# Side-chain edits in a nanobody against an anti-sigma factor antagonist

The target is an anti-sigma factor antagonist from Bacteroidota: MSFSTKKYDNYTLIVFSTDKLDAVVSPDLKAELVLINKGGEKNILIDLTSVKYCDSSGLSALLIGNRLCKEASGSFILSCLQASVQKLIVISQLDSVLTITPTLPEAIDLLFMEEIERDLDLGDLDD

The starting nanobody, numbered sequentially along its chain, is: QVQLQESGGGLVQPGGSLRLSCAASGFTVGDYEMYWVRQAPEKGLEWVSTIFPGDGETYYKDSVKGRFTVSRDNAKNTLYLQMNSLKPEDAAQYYCAKLLTRKNPDYETTYKEMYRGQGTQVTVSS

In silico complex, binder last:
Amino acid sequence: MSFSTKKYDNYTLIVFSTDKLDAVVSPDLKAELVLINKGGEKNILIDLTSVKYCDSSGLSALLIGNRLCKEASGSFILSCLQASVQKLIVISQLDSVLTITPTLPEAIDLLFMEEIERDLDLGDLDD
Amino acid sequence: QVQLQESGGGLVQPGGSLRLSCAASGFTVGDYEMYWVRQAPEKGLEWVSTIFPGDGETYYKDSVKGRFTVSRDNAKNTLYLQMNSLKPEDAAQYYCAKLLTRKNPDYETTYKEMYRGQGTQVTVSS
Repeated sequence: MSFSTKKYDNYTLIVFSTDKLDAVVSPDLKAELVLINKGGEKNILIDLTSVKYCDSSGLSALLIGNRLCKEASGSFILSCLQASVQKLIVISQLDSVLTITPTLPEAIDLLFMEEIERDLDLGDLDD
Repeated sequence: QVQLQESGGGLVQPGGSLRLSCAASGFTVGDYEMYWVRQAPEKGLEWVSTIFPGDGETYYKDSVKGRFTVSRDNAKNTLYLQMNSLKPEDAAQYYCAKLLTRKNPDYETTYKEMYRGQGTQVTVSS
């Protein structure tokens, strides 16, 4: 498989084992993201360590995951991007749309803090 | 530079009390949302308490409500967590935390990072 999925208590982690996130992988990724969301998971972390190349098809799949999580009031966080993928996101002006951390531990910490802030902002306080 | 230094942990019996301190530098604690979080061995990070800037509204995880109190002393730039009626399940490494906006080292994008100190160990044993 081009990626694996592992469920944790508060998020689902997707880890790629292929070096390309392209039209070959994108349909399977999109289907998996929908399945995770239908299963009730609103928080998805993506480990892109192995990915050296991403095209517009792959980026489209990531944007679908982002939309699914945002609509569920959850988090979608990309981590461990290689330079080529980072450049694609910046050139496409998606760095303000997608949430990115350098490492997976930072993504886990950020998810934790985003969950706290969402609970406090939406349930407890007017800003 | 933002720095956080936790202290006050130790060994207590069930039902005992501890007061944790978090000395901050590089920013004013009263101006930001400040958090207490904890991590038990082989477990994930768990939110404990939050104190808000301004009036200092406080919020607690349900399992610690009525037992823990977060506070701050703006003159000393220090955050506190008073822990009463401690239970074995409260044993953990405790951290104070703040969100920072960081630039990614290899690109021009930014992200938010939880910044926390080294932590202080709380052990509860019978």

Every structure and binding outcome here is computed, and none is measured.

## Y107→M/E113→Y

Does Y107→M/E113→Y tend to improve or spoil binding? It greatly improves predicted binding, and this mutant becomes the parent, the design on which further edits are made.

In the binder's CDR3 loop, M107 keeps tyrosine's contact with target Q86 and adds I100. Y113 hardly meets the target, but replacing glutamate probably relieves repulsion from target E106, which now forms a salt bridge with binder R102. Binder N104 also gains a hydrogen bond to the target's I100 backbone. Either edit could be responsible.

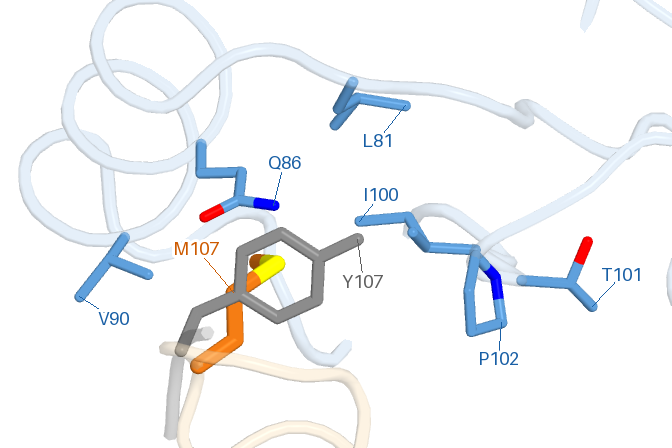
Y107→M near target Q86 and I100, with the old side chain gray, the new one orange and target residues blue. Throughout, dashed lines are the polar contacts of just the one model drawn; only those that persist from model to model count as bonds in the text.

## N104→S/K112→V

Is it true that N104→S/K112→V binds less well than the parent? Yes, far less well in the prediction.

In the parent, N104 lies against target I100, T101 and P102, while K112 pairs with target E117. Shortening both side chains and removing the charge may cost these contacts, but the mutant cannot be placed reliably enough to tell.

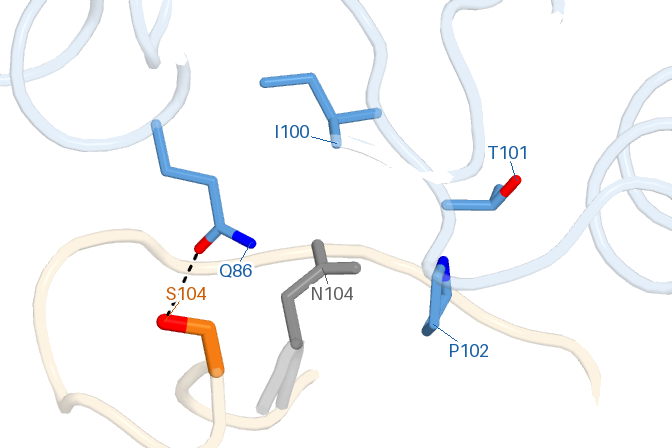
N104→S beside target I100, T101 and P102.

## Y59→M/T109→Y

What is the consequence of Y59→M/T109→Y? Predicted binding is reduced.

M59 still meets target L120, while position 109 leaves target D95 for Q86 and I100. The binder shifts, losing its R102 salt bridge and N104's hold on target I100. The ring at 109 may be too bulky for the parent's arrangement.

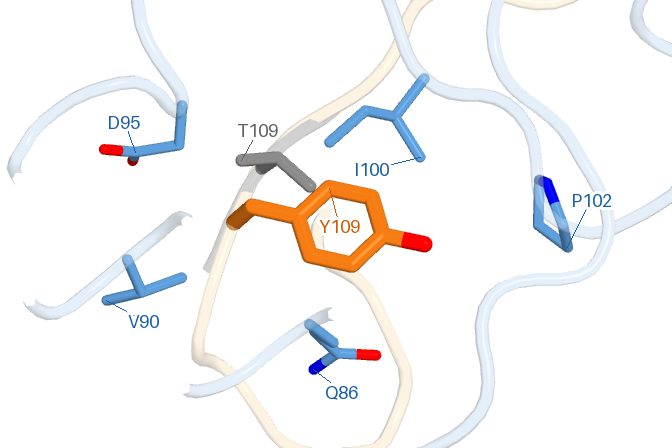
T109→Y among target Q86, D95 and I100.

## Y35→W/M107→T

Does Y35→W/M107→T gain or lose affinity? Neither: computed affinity is about the same, and the parent stays.

In CDR1, the larger W35 adds target F112 and M113 to tyrosine's contact with I116. T107 trades target Q86 and I100 for V90, and binder N104 also releases I100. The gains and losses may cancel.

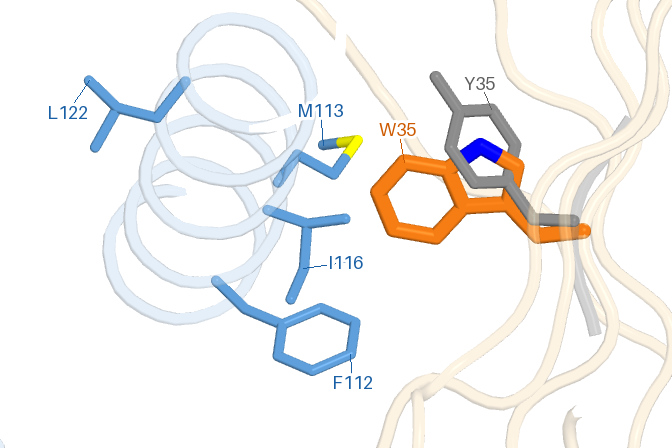
Y35→W with target F112, M113 and I116.

## L99→Y/M107→I

What does L99→Y/M107→I do to the strength of the complex? It weakens the modelled complex.

Y99 retains leucine's contact with target M113, reaches E117 and hydrogen-bonds to the backbone of M113 and E114. I107 keeps target Q86 but exchanges I100 for V90. These contacts offer no clear reason for the decline.

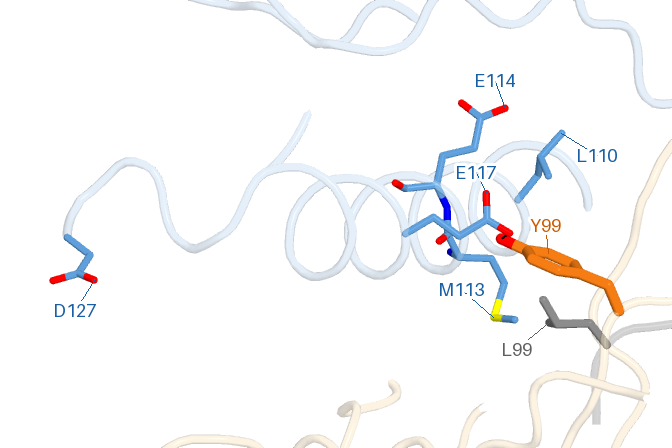
L99→Y near target M113, E114 and E117.

## E33→V/M107→L

Would you expect E33→V/M107→L to improve or spoil binding? It spoils predicted binding badly.

V33 finds target L125, where glutamate has no lasting partner. L107 keeps target Q86 but leaves I100 for A83, and binder N104 loses target I100 and P102. Loosening this stretch may outweigh a new salt bridge between binder R116 and target D109.

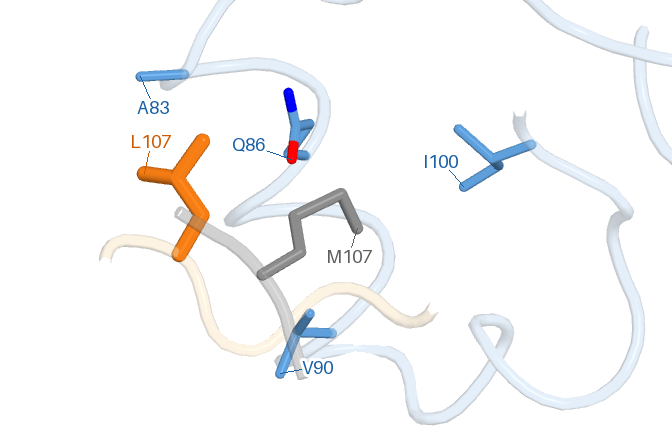
M107→L with target A83, Q86 and I100.

## N104→I/K112→A

True or false: with N104→I/K112→A, the binder no longer matches the parent? True, it is predicted to bind far less well.

The edits remove the amide that bonds to target I100 and the charge that pairs with target E117, and no dependable bound arrangement emerges. At least one of binder N104 and K112 seems important, though we cannot say which.

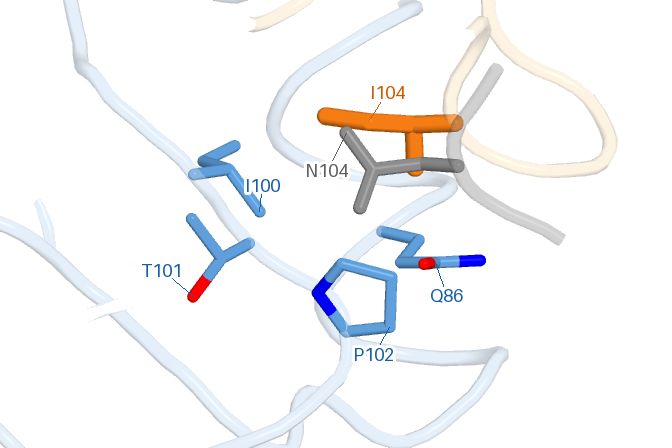
N104→I near target Q86, I100 and P102.

## M107→T/M114→V

How would you sum up the effect of M107→T/M114→V? Predicted binding is greatly enhanced, and this mutant becomes the parent.

The binder settles differently. T107 leaves target I100 to sit against helical A83, Q86 and K87, hydrogen-bonding to Q86, as binder N104 and T109 now do too. V114 keeps target M113 and swaps F112 for D109.

A small polar side chain plausibly suits the network around target Q86. Yet T107 brings no gain alongside W35, so its value seems to depend on context.

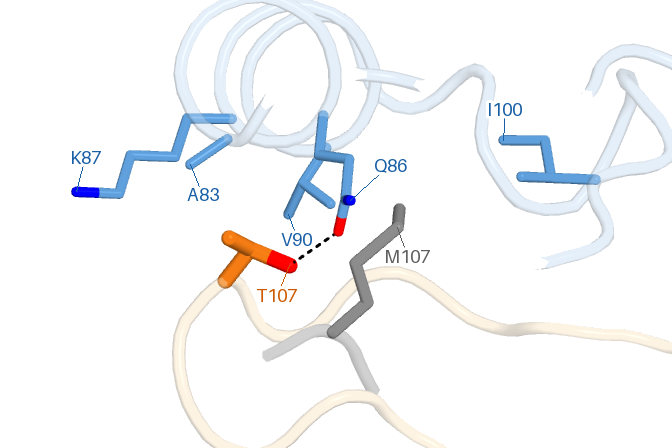
M107→T beside target A83, Q86 and K87.

## T109→V/V114→M

Is affinity gained or lost with T109→V/V114→M? Predicted affinity is gained, and both edits pass into the parent.

V109 gives up threonine's hydrogen bonds to target Q86 and its contact with I100, resting instead against Q86 and V90. The restored M114 touches target D109 and M113, just as valine does. Nonpolar contact with target V90 may explain the gain, although methionine could also contribute.

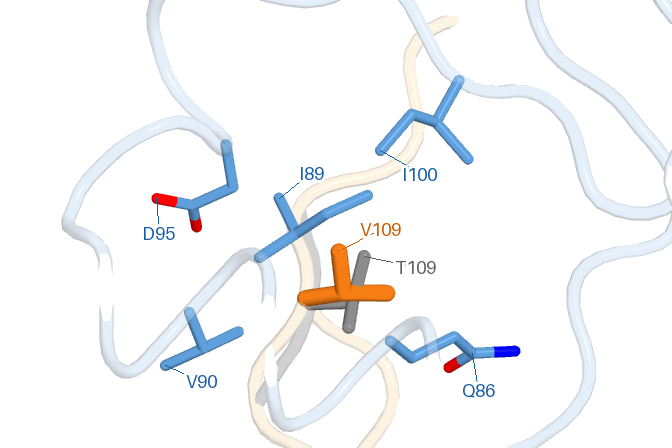
T109→V among target Q86, V90 and I100.

## L99→R/V109→I

How does L99→R/V109→I change the strength of the complex? Its computed strength hardly moves, so the parent stays.

R99 trades contact with target M113 for salt bridges to E114 and E117, and I109 adds target I89 and I100. Meanwhile, binder K112 loses target T99, L110 and E114. Arginine may be taking over an acidic partner that lysine already serves.

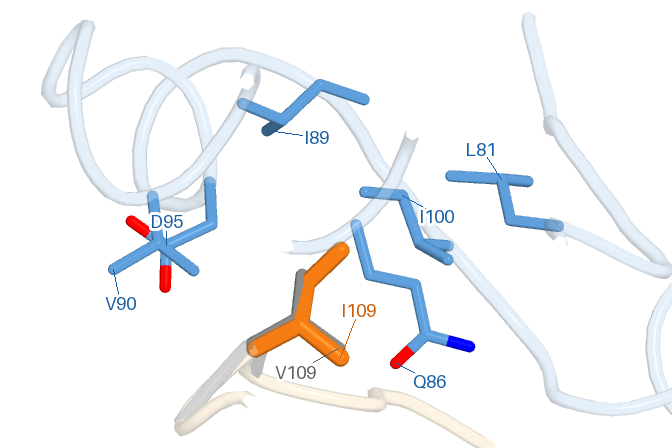
V109→I with target Q86, I89, V90 and I100.

## F52→N/Y113→F

Does F52→N/Y113→F help or harm binding? It seems to do neither in the prediction, and the parent is kept.

In CDR2, N52 loses the ring's contact with target L120 and only grazes L122. Position 113 brushes target L110 with or without its hydroxyl. Binder W47, T50 and Y59 also cover target L120 in the parent, perhaps making F52 dispensable.

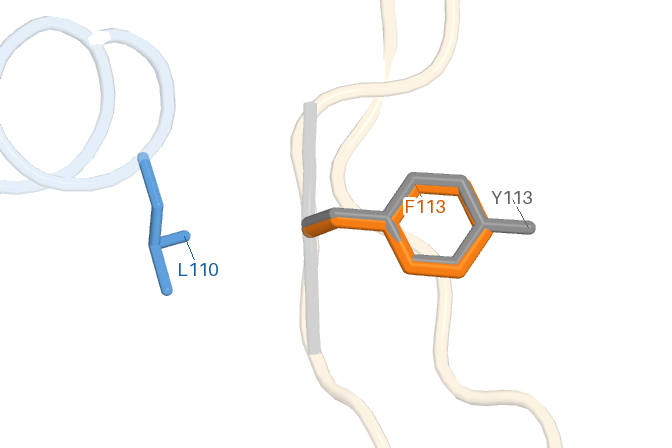
Y113→F near target L110.

## Y35→W/D106→N

Is it true that Y35→W/D106→N falls short of the parent? Yes, its predicted binding is far weaker.

W35 adds target F112, and position 106 goes from skimming target K87 to lying against Q86. The binder shifts, however, pulling its T107 off target A83 and K87 and its T50 off L120. Since W35 is tolerated in an earlier mutant, the cause may be N106 or the different parent.

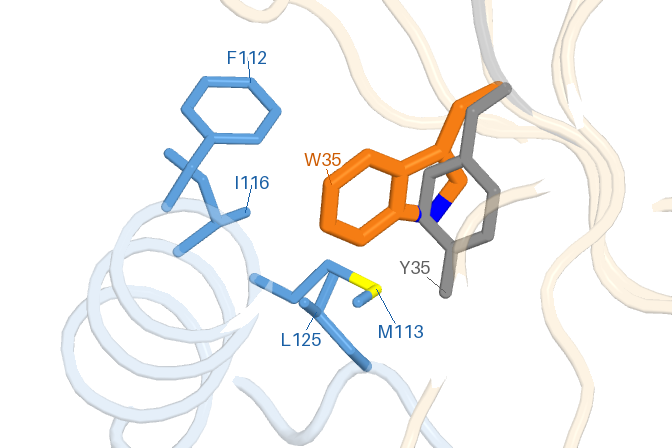
Y35→W near target F112, M113 and I116, with the old binder laid onto the new pose.

## A97→V/M114→V

What follows for binding from A97→V/M114→V? Modelled binding is reduced.

V97 presses against target M113, which alanine scarcely reaches, while V114 moves from target M113 to L110. The binder repositions, its Y35 losing target I116 and its T50 and Y59 losing L120. The new contacts probably fail to repay those lost along this hydrophobic helix face.

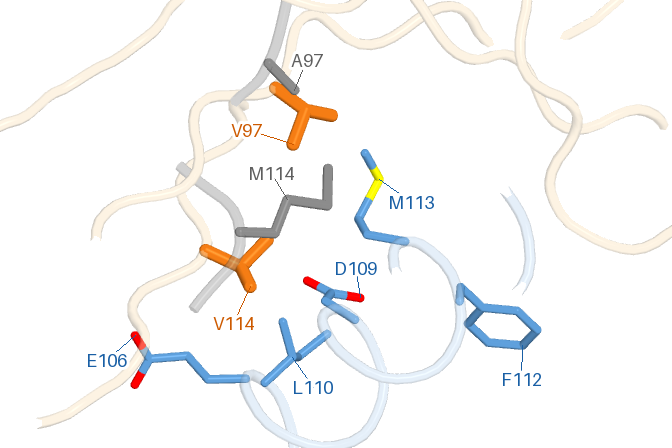
M114→V and A97→V with target D109, L110 and M113.

## R102→T/V109→I

Does R102→T/V109→I gain or lose affinity against the parent? Neither: predicted affinity is roughly conserved, and the edits are not kept.

Neither side chain at 102 holds the target steadily here. I109 again adds target I89 and I100, while binder K112 slips off T99. Isoleucine appears to fit at 109 without offering an advantage.

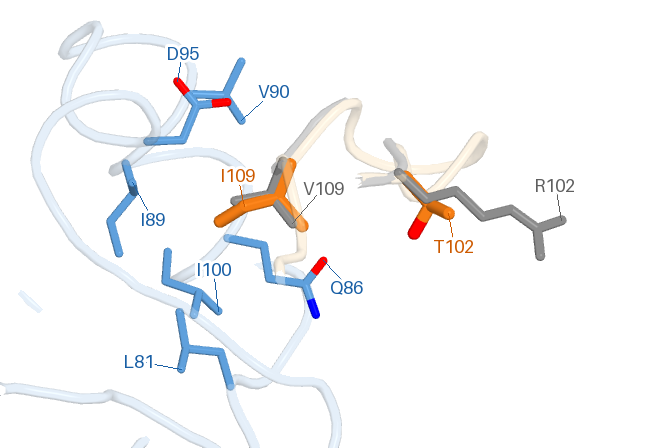
V109→I and R102→T, with target I89, V90 and I100.

## T50→M/Y111→F

What does T50→M/Y111→F do to the complex? It is predicted to weaken it.

Although longer than threonine, M50 makes only glancing contact with target L120. F111 still lies on target I100, T101 and P102 but lacks the hydroxyl that bonds to Q86. Binder T110 also loses its backbone hydrogen bond to target D95. Any of these losses could matter.

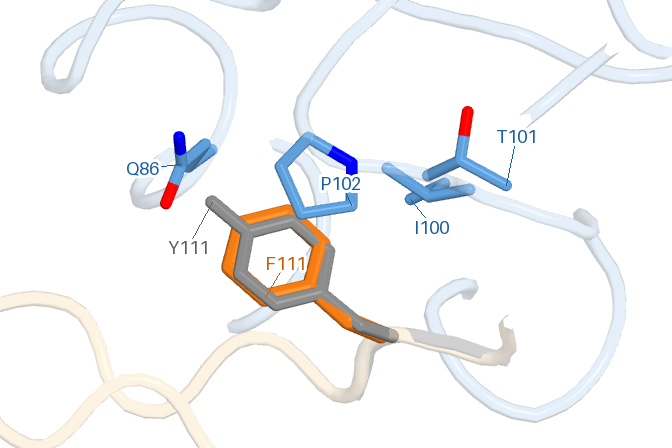
Y111→F beside target Q86, I100, T101 and P102.

## Y35→R/K103→T

Is Y35→R/K103→T likely to improve or spoil binding? It spoils computed binding severely.

R35 keeps target M113 and forms a salt bridge with E117, but gives up tyrosine's contact with I116. Position 103 has no stable partner before or after. The likeliest reading is that a charge pair cannot replace an aromatic ring on this nonpolar patch.

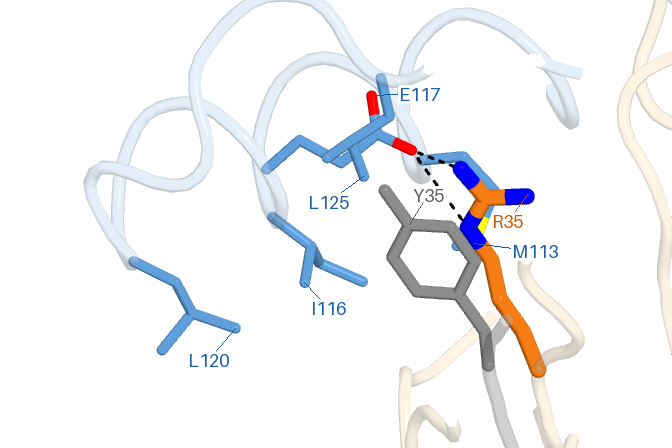
Y35→R with target M113, I116 and E117.

## L99→H/N104→Y

True or false: L99→H/N104→Y binds less well than the parent? True, and by a large predicted margin.

H99 keeps target M113 and adds a hydrogen bond to E117. Y104 touches target Q86 without asparagine's hydrogen bond, and binder Y111 loses both its own bond to Q86 and its contact with target T101. The large ring at 104 may disrupt this polar network.

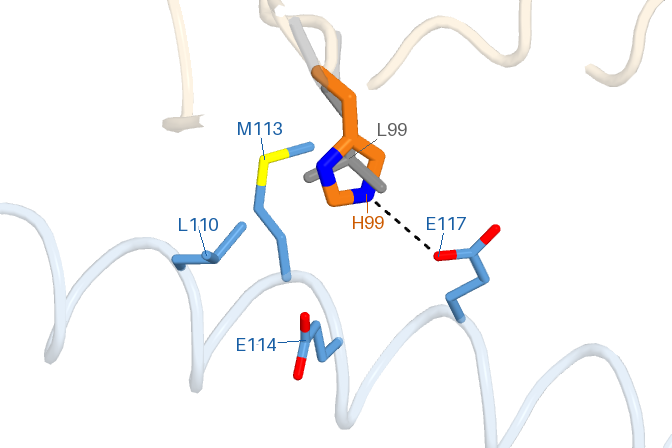
L99→H near target M113 and E117.

## V109→Y/T110→M

What is the binding consequence of V109→Y/T110→M? Predicted binding is reduced.

Y109 extends to target D95 and I100 and hydrogen-bonds to the backbone of L98 and I100. But M110 loses threonine's bonds to target D95, while binder K112 loses target T99, the E114 salt bridge and its backbone pairing with I100. The new contacts seem to displace more useful ones.

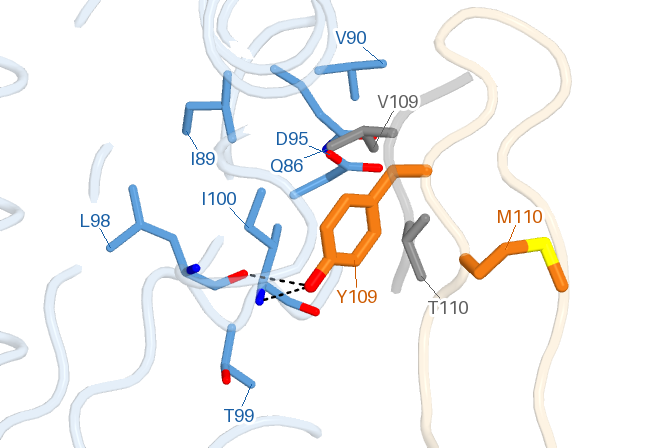
V109→Y and T110→M among target D95, L98, T99 and I100.

## What this target wants from a binder

The best design of the series differs from the start by Y107→T/T109→V/E113→Y and is predicted to bind far better, with a confidently modelled interface: QVQLQESGGGLVQPGGSLRLSCAASGFTVGDYEMYWVRQAPEKGLEWVSTIFPGDGETYYKDSVKGRFTVSRDNAKNTLYLQMNSLKPEDAAQYYCAKLLTRKNPDTEVTYKYMYRGQGTQVTVSS

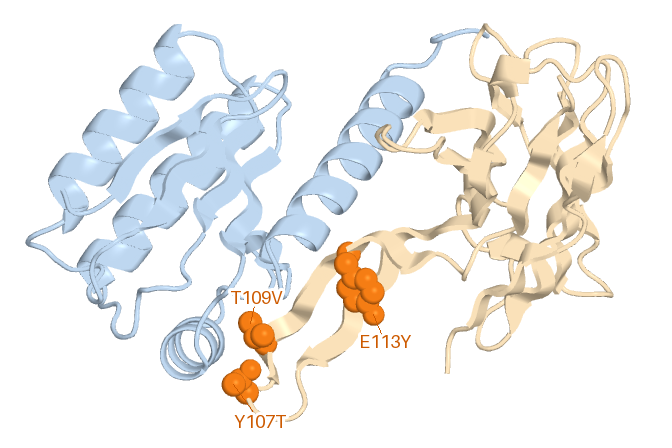
The whole final complex, with the target pale blue, the binder pale orange and side chains that differ from the start as orange spheres.

The predictions favor a CDR3 that surrounds target Q86 with hydrogen-bonding side chains: compact N104 and T107, and Y111, whose ring covers target I100 to P102. They favor valine or isoleucine at 109 against target V90, threonine at 110 for target D95, and lysine at 112, which pairs with target E114 and bonds backbone to backbone with I100.

Along the target's helix from F112 to L120, they favor mostly nonpolar cover. Binder V37 and L45 meet target F112; binder Y35, L99 and M114 meet target M113; and binder W47, T50 and Y59 meet target L120. Nearby, binder R116 pairs with target D109.

The predictions discourage an acid at binder position 113, arginine at 35, tyrosine at 109, and replacing N104, T110 or K112, though each warning rests on paired edits. Across these mutants, added contacts often bring no predicted benefit when they disturb those already in place.